Nanobody mutations against a Methylocaldum acyl-CoA synthetase

The target is an acyl-CoA synthetase/AMP-acid ligase from Methylocaldum, possibly a single domain of it.

Target sequence: MEAHFTVSPEHPALPGHFPGNPVVPGVVILDEIVRLWLEAHPDVRLAGIPAAKFLSVLRPGETCRLRFDATGENSVKFECFSGDRRIAQGRLLFNLIAS

Starting nanobody, numbered sequentially rather than by an antibody scheme: QVQLVESGGGLVQAGGSLRLSCAASGNTFILADAGWYRQTPGSQRELVATIDAIDFDEAGNTNYVDSVKGRFTISGDNAKNTVYLQMSSLKPEDTAVYYCNLKLWDLYTNREYSYWGQGTQVTVSS

The two are predicted to dock like this:
Amino acid sequence: MEAHFTVSPEHPALPGHFPGNPVVPGVVILDEIVRLWLEAHPDVRLAGIPAAKFLSVLRPGETCRLRFDATGENSVKFECFSGDRRIAQGRLLFNLIAS
Amino acid sequence: QVQLVESGGGLVQAGGSLRLSCAASGNTFILADAGWYRQTPGSQRELVATIDAIDFDEAGNTNYVDSVKGRFTISGDNAKNTVYLQMSSLKPEDTAVYYCNLKLWDLYTNREYSYWGQGTQVTVSS
């Protein structure tokens, strides 16, 4: 599964992070990843984010291309790229919502 | 504030097995990497094994010092925030204090920090 997102230069998390050199915080990147996964999979809920690495800086206005790869019954790996730069990688854990 | 607790050490005869555990507790955190190191008195701490925290339940991103390859296996459980070292075919030269090491992310600064446990003694008798 592939998706993408862009963080607005006006995002409220950017002031103070860092003045004169805005950088998207890791928590904002993870929020976008989780949102996109849950939008595509309305039958699950997030159980956790056990591991992640942030490999390059994501700047406001850059598009992050997001790839998901299922690794088990309740687990998915993600990778984010901006052009050829790997931005982040990690894992999500989820549970099925009871019917 | 993160706390790491190693367990599973002890005295074992040569050829025996032990399983070390390292459980992480404290504030909310995201793991980046994990590893086991060992140290004998008068020596520097030596790498034993590392594992990429993203791949805890998959074969792949592990690394071992040559002296333990084929005898030790590092693994982990993301749901329990626990890293393991399965030690088999133990030799007297494996006698050391074993330390776990976790690398964690601070999501605001996007910086990686390294944390160490207090260590657990492993003693292998002939």

All structures and binding effects here are computed rather than measured, and may be mistaken.

1. The first candidate carries A32M in the binder's CDR1 and D52S in CDR2. The starting design cannot be placed reliably on the target, so the contacts of Ala32 and Asp52 are unknown. With these mutations, the predicted association seems to deteriorate. The variant's placement is also uncertain, leaving the loss unexplained, and both are dropped.

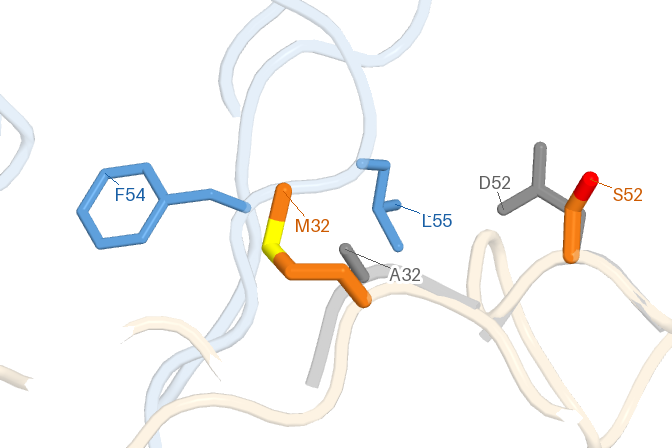
A32M and D52S with target Phe54 and Leu55, showing old side chains in gray, new ones in orange and target residues in blue. Throughout, dashed lines are the polar contacts of just the one model drawn; the discussion ignores those that don't recur across predictions.

2. T109E puts a negative charge in CDR3, where Thr109 has no known partner. The modelled interaction between the target and this variant is essentially unaffected. No dependable binding arrangement emerges, and the starting design remains the best design so far.

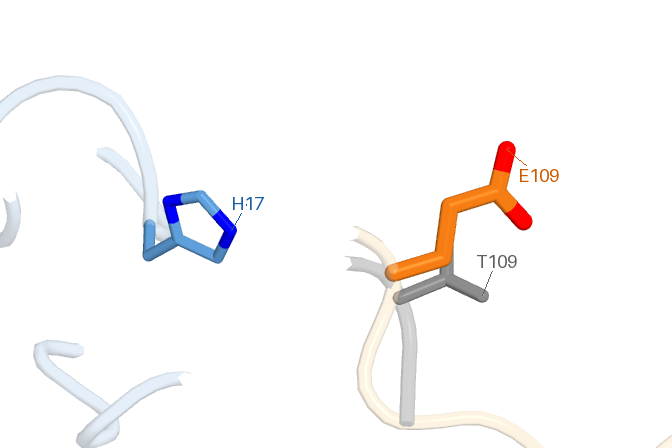
T109E, shown with target His17.

3. Y108F removes a hydroxyl from CDR3, and N110L makes a nearby polar position hydrophobic. Neither old residue has assignable contacts. In this variant, the predicted interaction is preserved at about the starting level. Its position on the target stays unresolved, and neither mutation is kept.

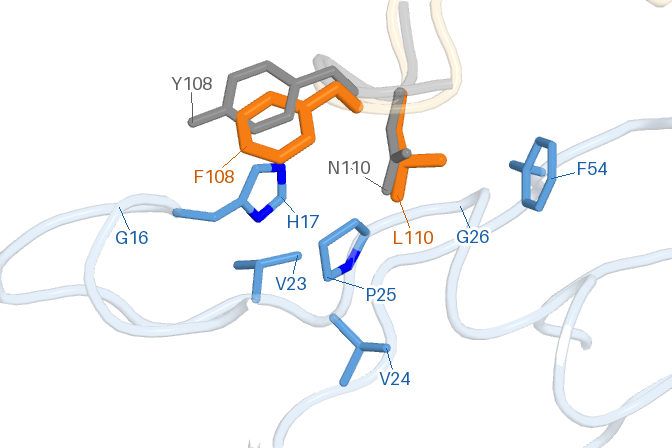
Y108F and N110L, with target Gly16, His17, Val23 to Gly26 and Phe54.

4. N110L is now paired with L31K in CDR1, again replacing residues whose contacts are unknown. With this pair, the computed association seems to improve, and the candidate becomes the best design so far. The binder now has a defined placement. Its Lys31 forms backbone-to-backbone hydrogen bonds with target Pro50 and Ala52, and the lysine side chain also bonds to the Pro50 backbone. Binder Leu110 rests against target Gly26 and Phe54. Anchoring both loops may explain the gain, though neither mutation is tested alone.

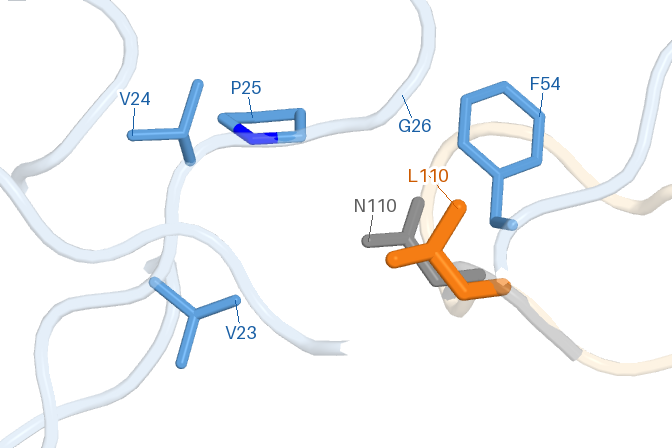
N110L, with target Val23 to Gly26 and Phe54.

5. D33T replaces the CDR1 aspartate that forms a salt bridge with target Lys53. The predicted interaction between the target and this variant suffers greatly, so Asp33 stays. The binder no longer settles in a reliable position, probably because neutral threonine cannot balance the lysine's positive charge.

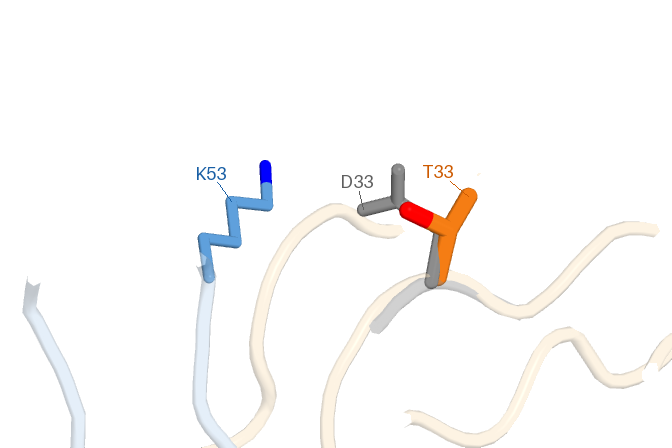
D33T, shown with target Lys53.

6. Y108K changes binder Tyr108, which lies against target His17, bonds to it through its own backbone, and hydrogen-bonds to the backbone of target Gly16. In this variant, the modelled interaction is sharply weakened, and the mutation is discarded. No new contacts can be trusted. A flexible, charged lysine is likely a poor substitute for a flat ring that holds a hydroxyl in place.

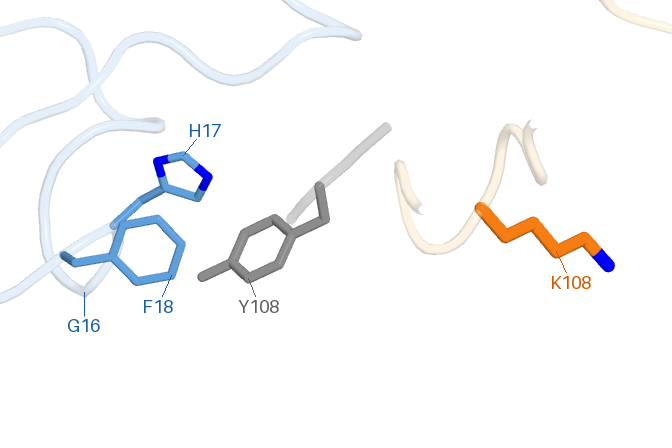
Y108K, with target Gly16, His17 and Phe18.

7. E58D shortens the CDR2 glutamate that pairs with target Lys77 and Arg91, while Y108R replaces the tyrosine beside target Gly16 and His17. With both, the predicted association seems to deteriorate severely, and neither is kept. The binding geometry becomes uncertain. Shorter reach at 58, loss of the ring at 108, or both could be responsible.

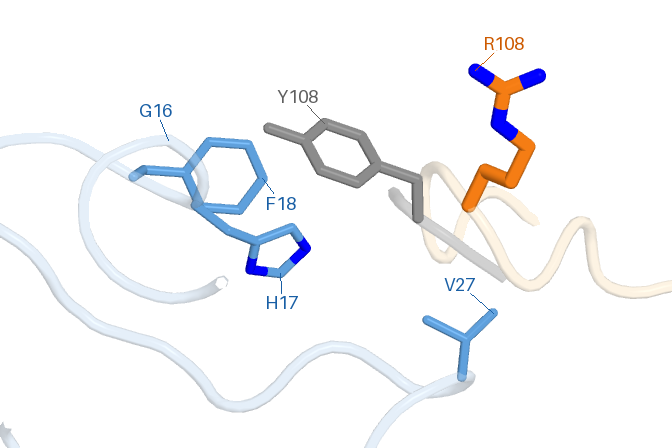
Y108R, with target Gly16, His17, Phe18 and Val27.

8. K31Y replaces the lysine bonded to target Pro50 and Ala52, and Y108S removes the ring resting on target His17. The computed interaction suffers heavily, so candidate 4 remains the best design so far. The variant has no credible placement. Another loss without Tyr108 fits a role for that residue, but K31Y may contribute too.

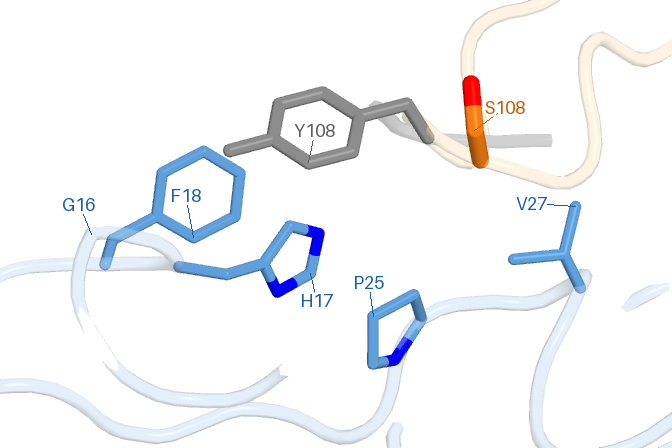
Y108S, with target Gly16 to Phe18, Pro25 and Val27.

9. I54V trims Ile54 in CDR2, which contacts target Lys53, Lys77, Gln89 and Gly90 and bonds through its backbone to Arg91. In this variant, the predicted interaction is preserved. Val54 keeps the Gln89, Gly90 and Arg91 contacts but trades the lysines for target Ala51 and Ala52, while binder Asp52 comes against target Lys53. These shifts may cancel out, and the mutation is not adopted.

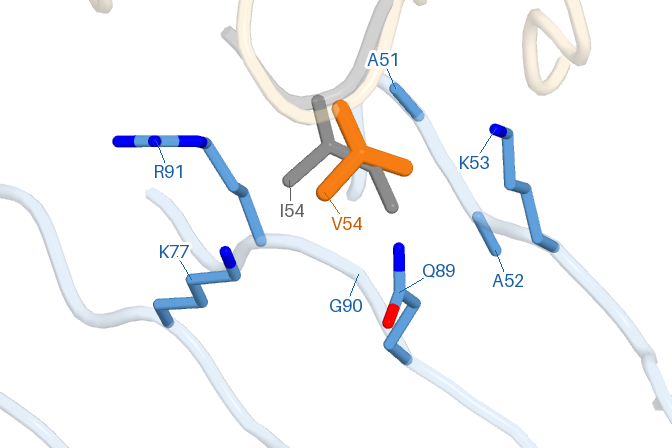
I54V, with target Ala51 to Lys53, Lys77 and Gln89 to Arg91.

10. D55E lengthens the CDR2 aspartate that forms a salt bridge with target Lys77. With D55E, the modelled association seems to deteriorate, and Asp55 is retained. The new side chain's contacts cannot be established. Since the charge is unchanged, length or geometry probably matters here.

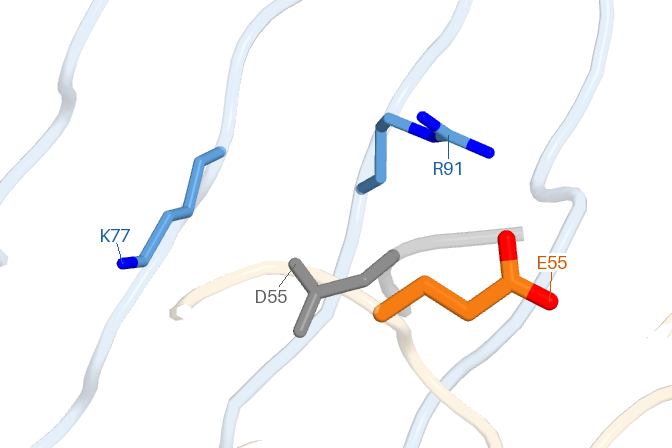
D55E, with target Lys77 and Arg91.

11. L110D puts an acid in place of the leucine resting on target Gly26 and Phe54. The predicted interaction between the target and this variant benefits, making it the best design so far. Asp110 hydrogen-bonds to target His17 and the Gly26 backbone, and sits against Pro25. These polar contacts apparently outweigh a cost at binder Trp105, which loses its hydrogen bond to the target's Ala52 backbone and its packing against Ala52 and Lys53.

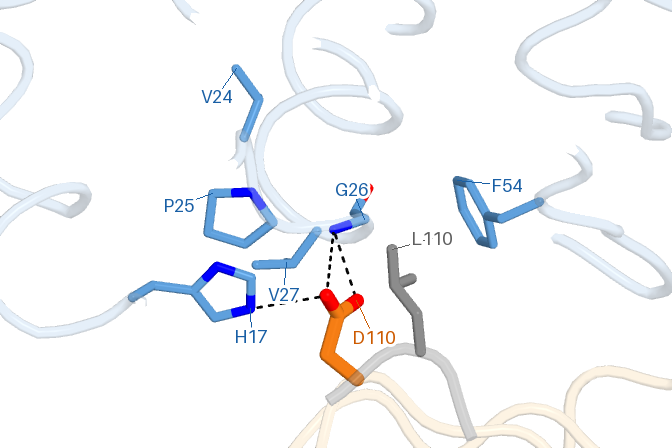
L110D, with target His17, Val24 to Val27 and Phe54.

12. A53Y enlarges a CDR2 alanine that only grazes target Ala51. In this variant, the computed interaction is weakened, and Ala53 stays. Tyr53 still makes only marginal contact. Binder Ile54 gains packing against target Ala51, but binder Glu58 loses its salt bridge to target Arg91, suggesting that the ring disturbs the loop for little return.

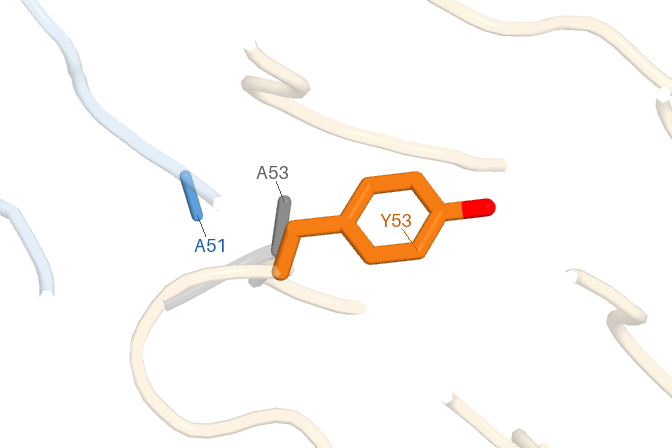
A53Y, shown with target Ala51.

13. K31R changes the residue whose backbone pairs with target Pro50 and Ala52, and L107Y changes the CDR3 leucine touching target Val27. With these mutations, the predicted association seems to deteriorate greatly, and both are rejected. The binder loses its defined placement. Either larger side chain might fit poorly, and this candidate cannot separate them.

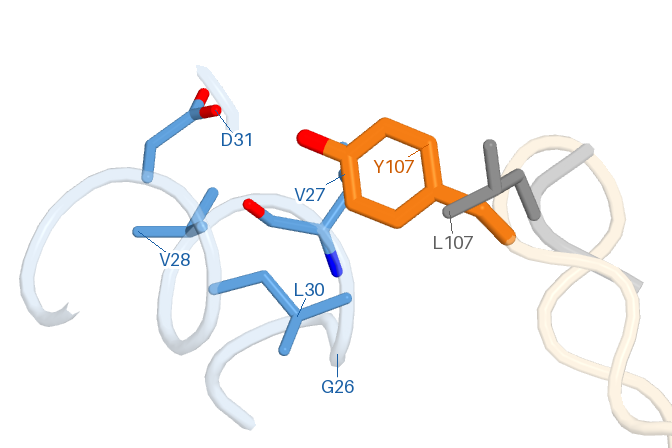
L107Y, with target Gly26 to Val28, Leu30 and Asp31.

14. A32Q replaces an alanine in faint contact with target Ala52 and Lys53, while D33Y removes the acid paired with that lysine. The modelled interaction suffers, and neither is carried forward. The resulting contacts are unclear. Losing the salt bridge is a plausible cause, as with D33T, although the glutamine's share is unknown.

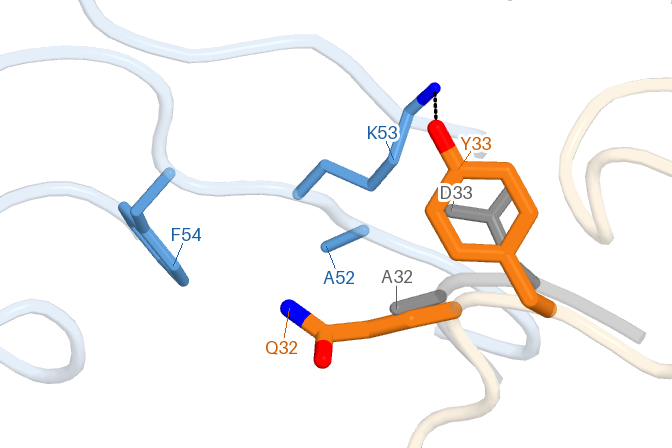
A32Q and D33Y, with target Ala52, Lys53 and Phe54.

15. E58N neutralizes binder Glu58, which at this stage forms a salt bridge with target Arg91. In this variant, the predicted interaction is roughly preserved. Asn58 hardly reaches the arginine, so that bridge appears dispensable in this design. With no gain, Glu58 stays.

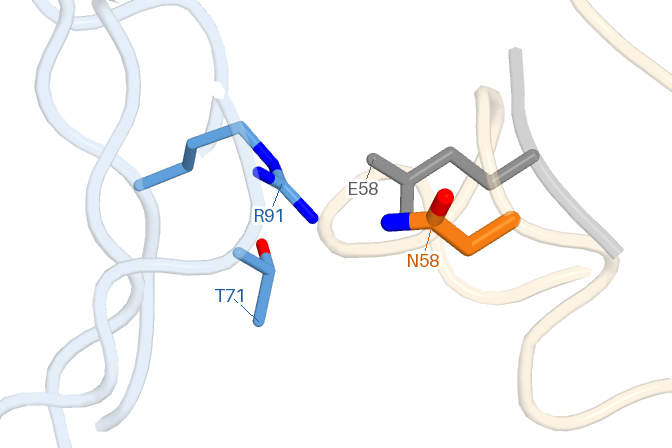
E58N, with target Thr71 and Arg91.

16. I30W enlarges the CDR1 isoleucine nestled against target Ile49, Ala51 and Ala52. With I30W, the computed association seems to deteriorate steeply, and Ile30 is kept. No reliable arrangement remains. The bulky indole may crowd this patch and disrupt the neighboring backbone bonds of binder Lys31.

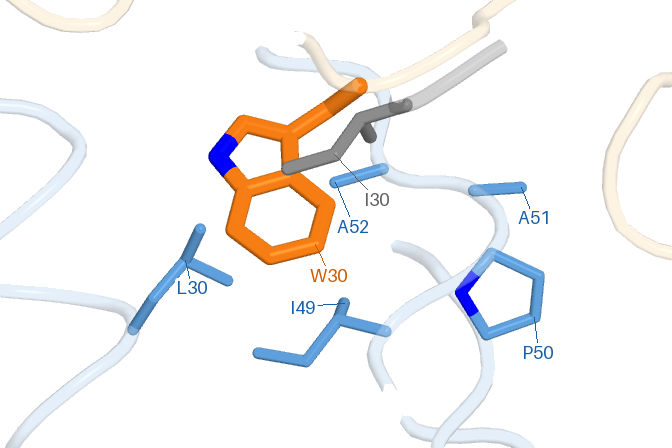
I30W, with target Leu30 and Ile49 to Ala52.

17. L107Y alone replaces the leucine against target Val27. The predicted interaction between the target and this variant suffers badly, so Leu107 stays. Placement is again uncertain, perhaps because a larger ring with a polar tip suits this hydrophobic contact poorly. This mutation could account for candidate 13's loss, leaving the effect of K31R unknown.

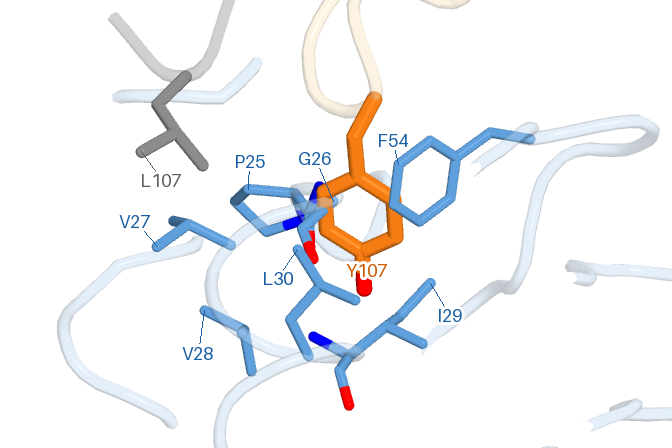
L107Y, with target Pro25 to Leu30 and Phe54.

18. I54A cuts back the isoleucine that contacts target Lys53, Lys77, Gln89 and Gly90. In this variant, the modelled interaction is strengthened, and it becomes the best design so far. Ala54 retains the Gly90 contact and its backbone bond to target Arg91. Binder Ala32 and Asp33 now press against target Lys53, and binder Asp52 hydrogen-bonds to target Gln89. Alanine may let these neighbors approach more closely, whereas the smaller trim to valine may free too little room to help.

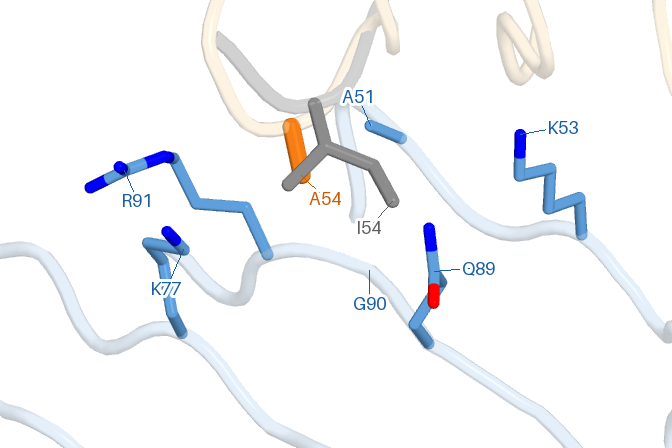
I54A, with target Ala51, Lys53, Lys77 and Gln89 to Arg91.

19. F29L replaces a CDR1 phenylalanine that just brushes target Ile49 and Pro50. With F29L, the predicted association seems to improve, and the mutation is kept. Leu29 touches the same residues just as lightly, so the contacts do not explain the gain.

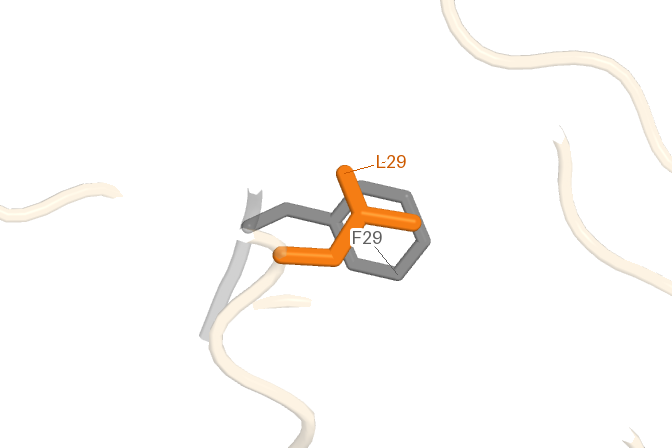
F29L, with no target residue close enough to be drawn.

Candidate 19 is the best design overall, carrying F29L, L31K, I54A and N110D relative to the start. It is predicted to bind far better than the starting nanobody, with moderate confidence in the modelled interface.

Final sequence: QVQLVESGGGLVQAGGSLRLSCAASGNTLIKADAGWYRQTPGSQRELVATIDAADFDEAGNTNYVDSVKGRFTISGDNAKNTVYLQMSSLKPEDTAVYYCNLKLWDLYTDREYSYWGQGTQVTVSS

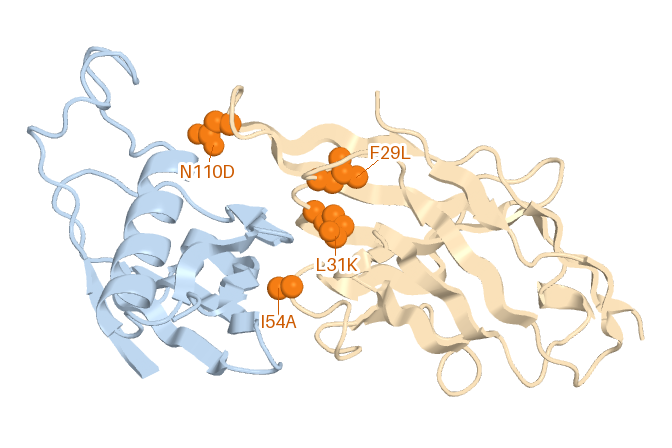
The final complex, with the target in pale blue, the binder in pale orange and side chains that differ from the start as orange spheres.

For this target, the predictions favor a CDR1 that pairs its backbone with target Pro50 and Ala52. The preferred binder residues are leucine at 29, a moderately sized hydrophobic isoleucine at 30 and lysine at 31. The target's basic patch calls for acids: binder Asp33 and Asp52 pair with target Lys53 in the final model, and binder Asp55 with target Lys77. The charge at binder position 58 seems less important. Among these acids, small alanines are favored at binder positions 53 and 54.

In CDR3, the predictions favor aliphatic Leu107 against target Val27 and a short hydrogen-bond acceptor, Asp110, at the target's Gly26 backbone. Binder Trp105, never mutated, covers target Gly26, Val27, Leu30 and Phe54. Binder Tyr108 also seems worth keeping, although it is not among the final model's contacts. The changes to avoid, by these predictions, are large aromatics at binder positions 30, 53 and 107, lysine at 108, a longer acid at 55 and loss of the acid at 33.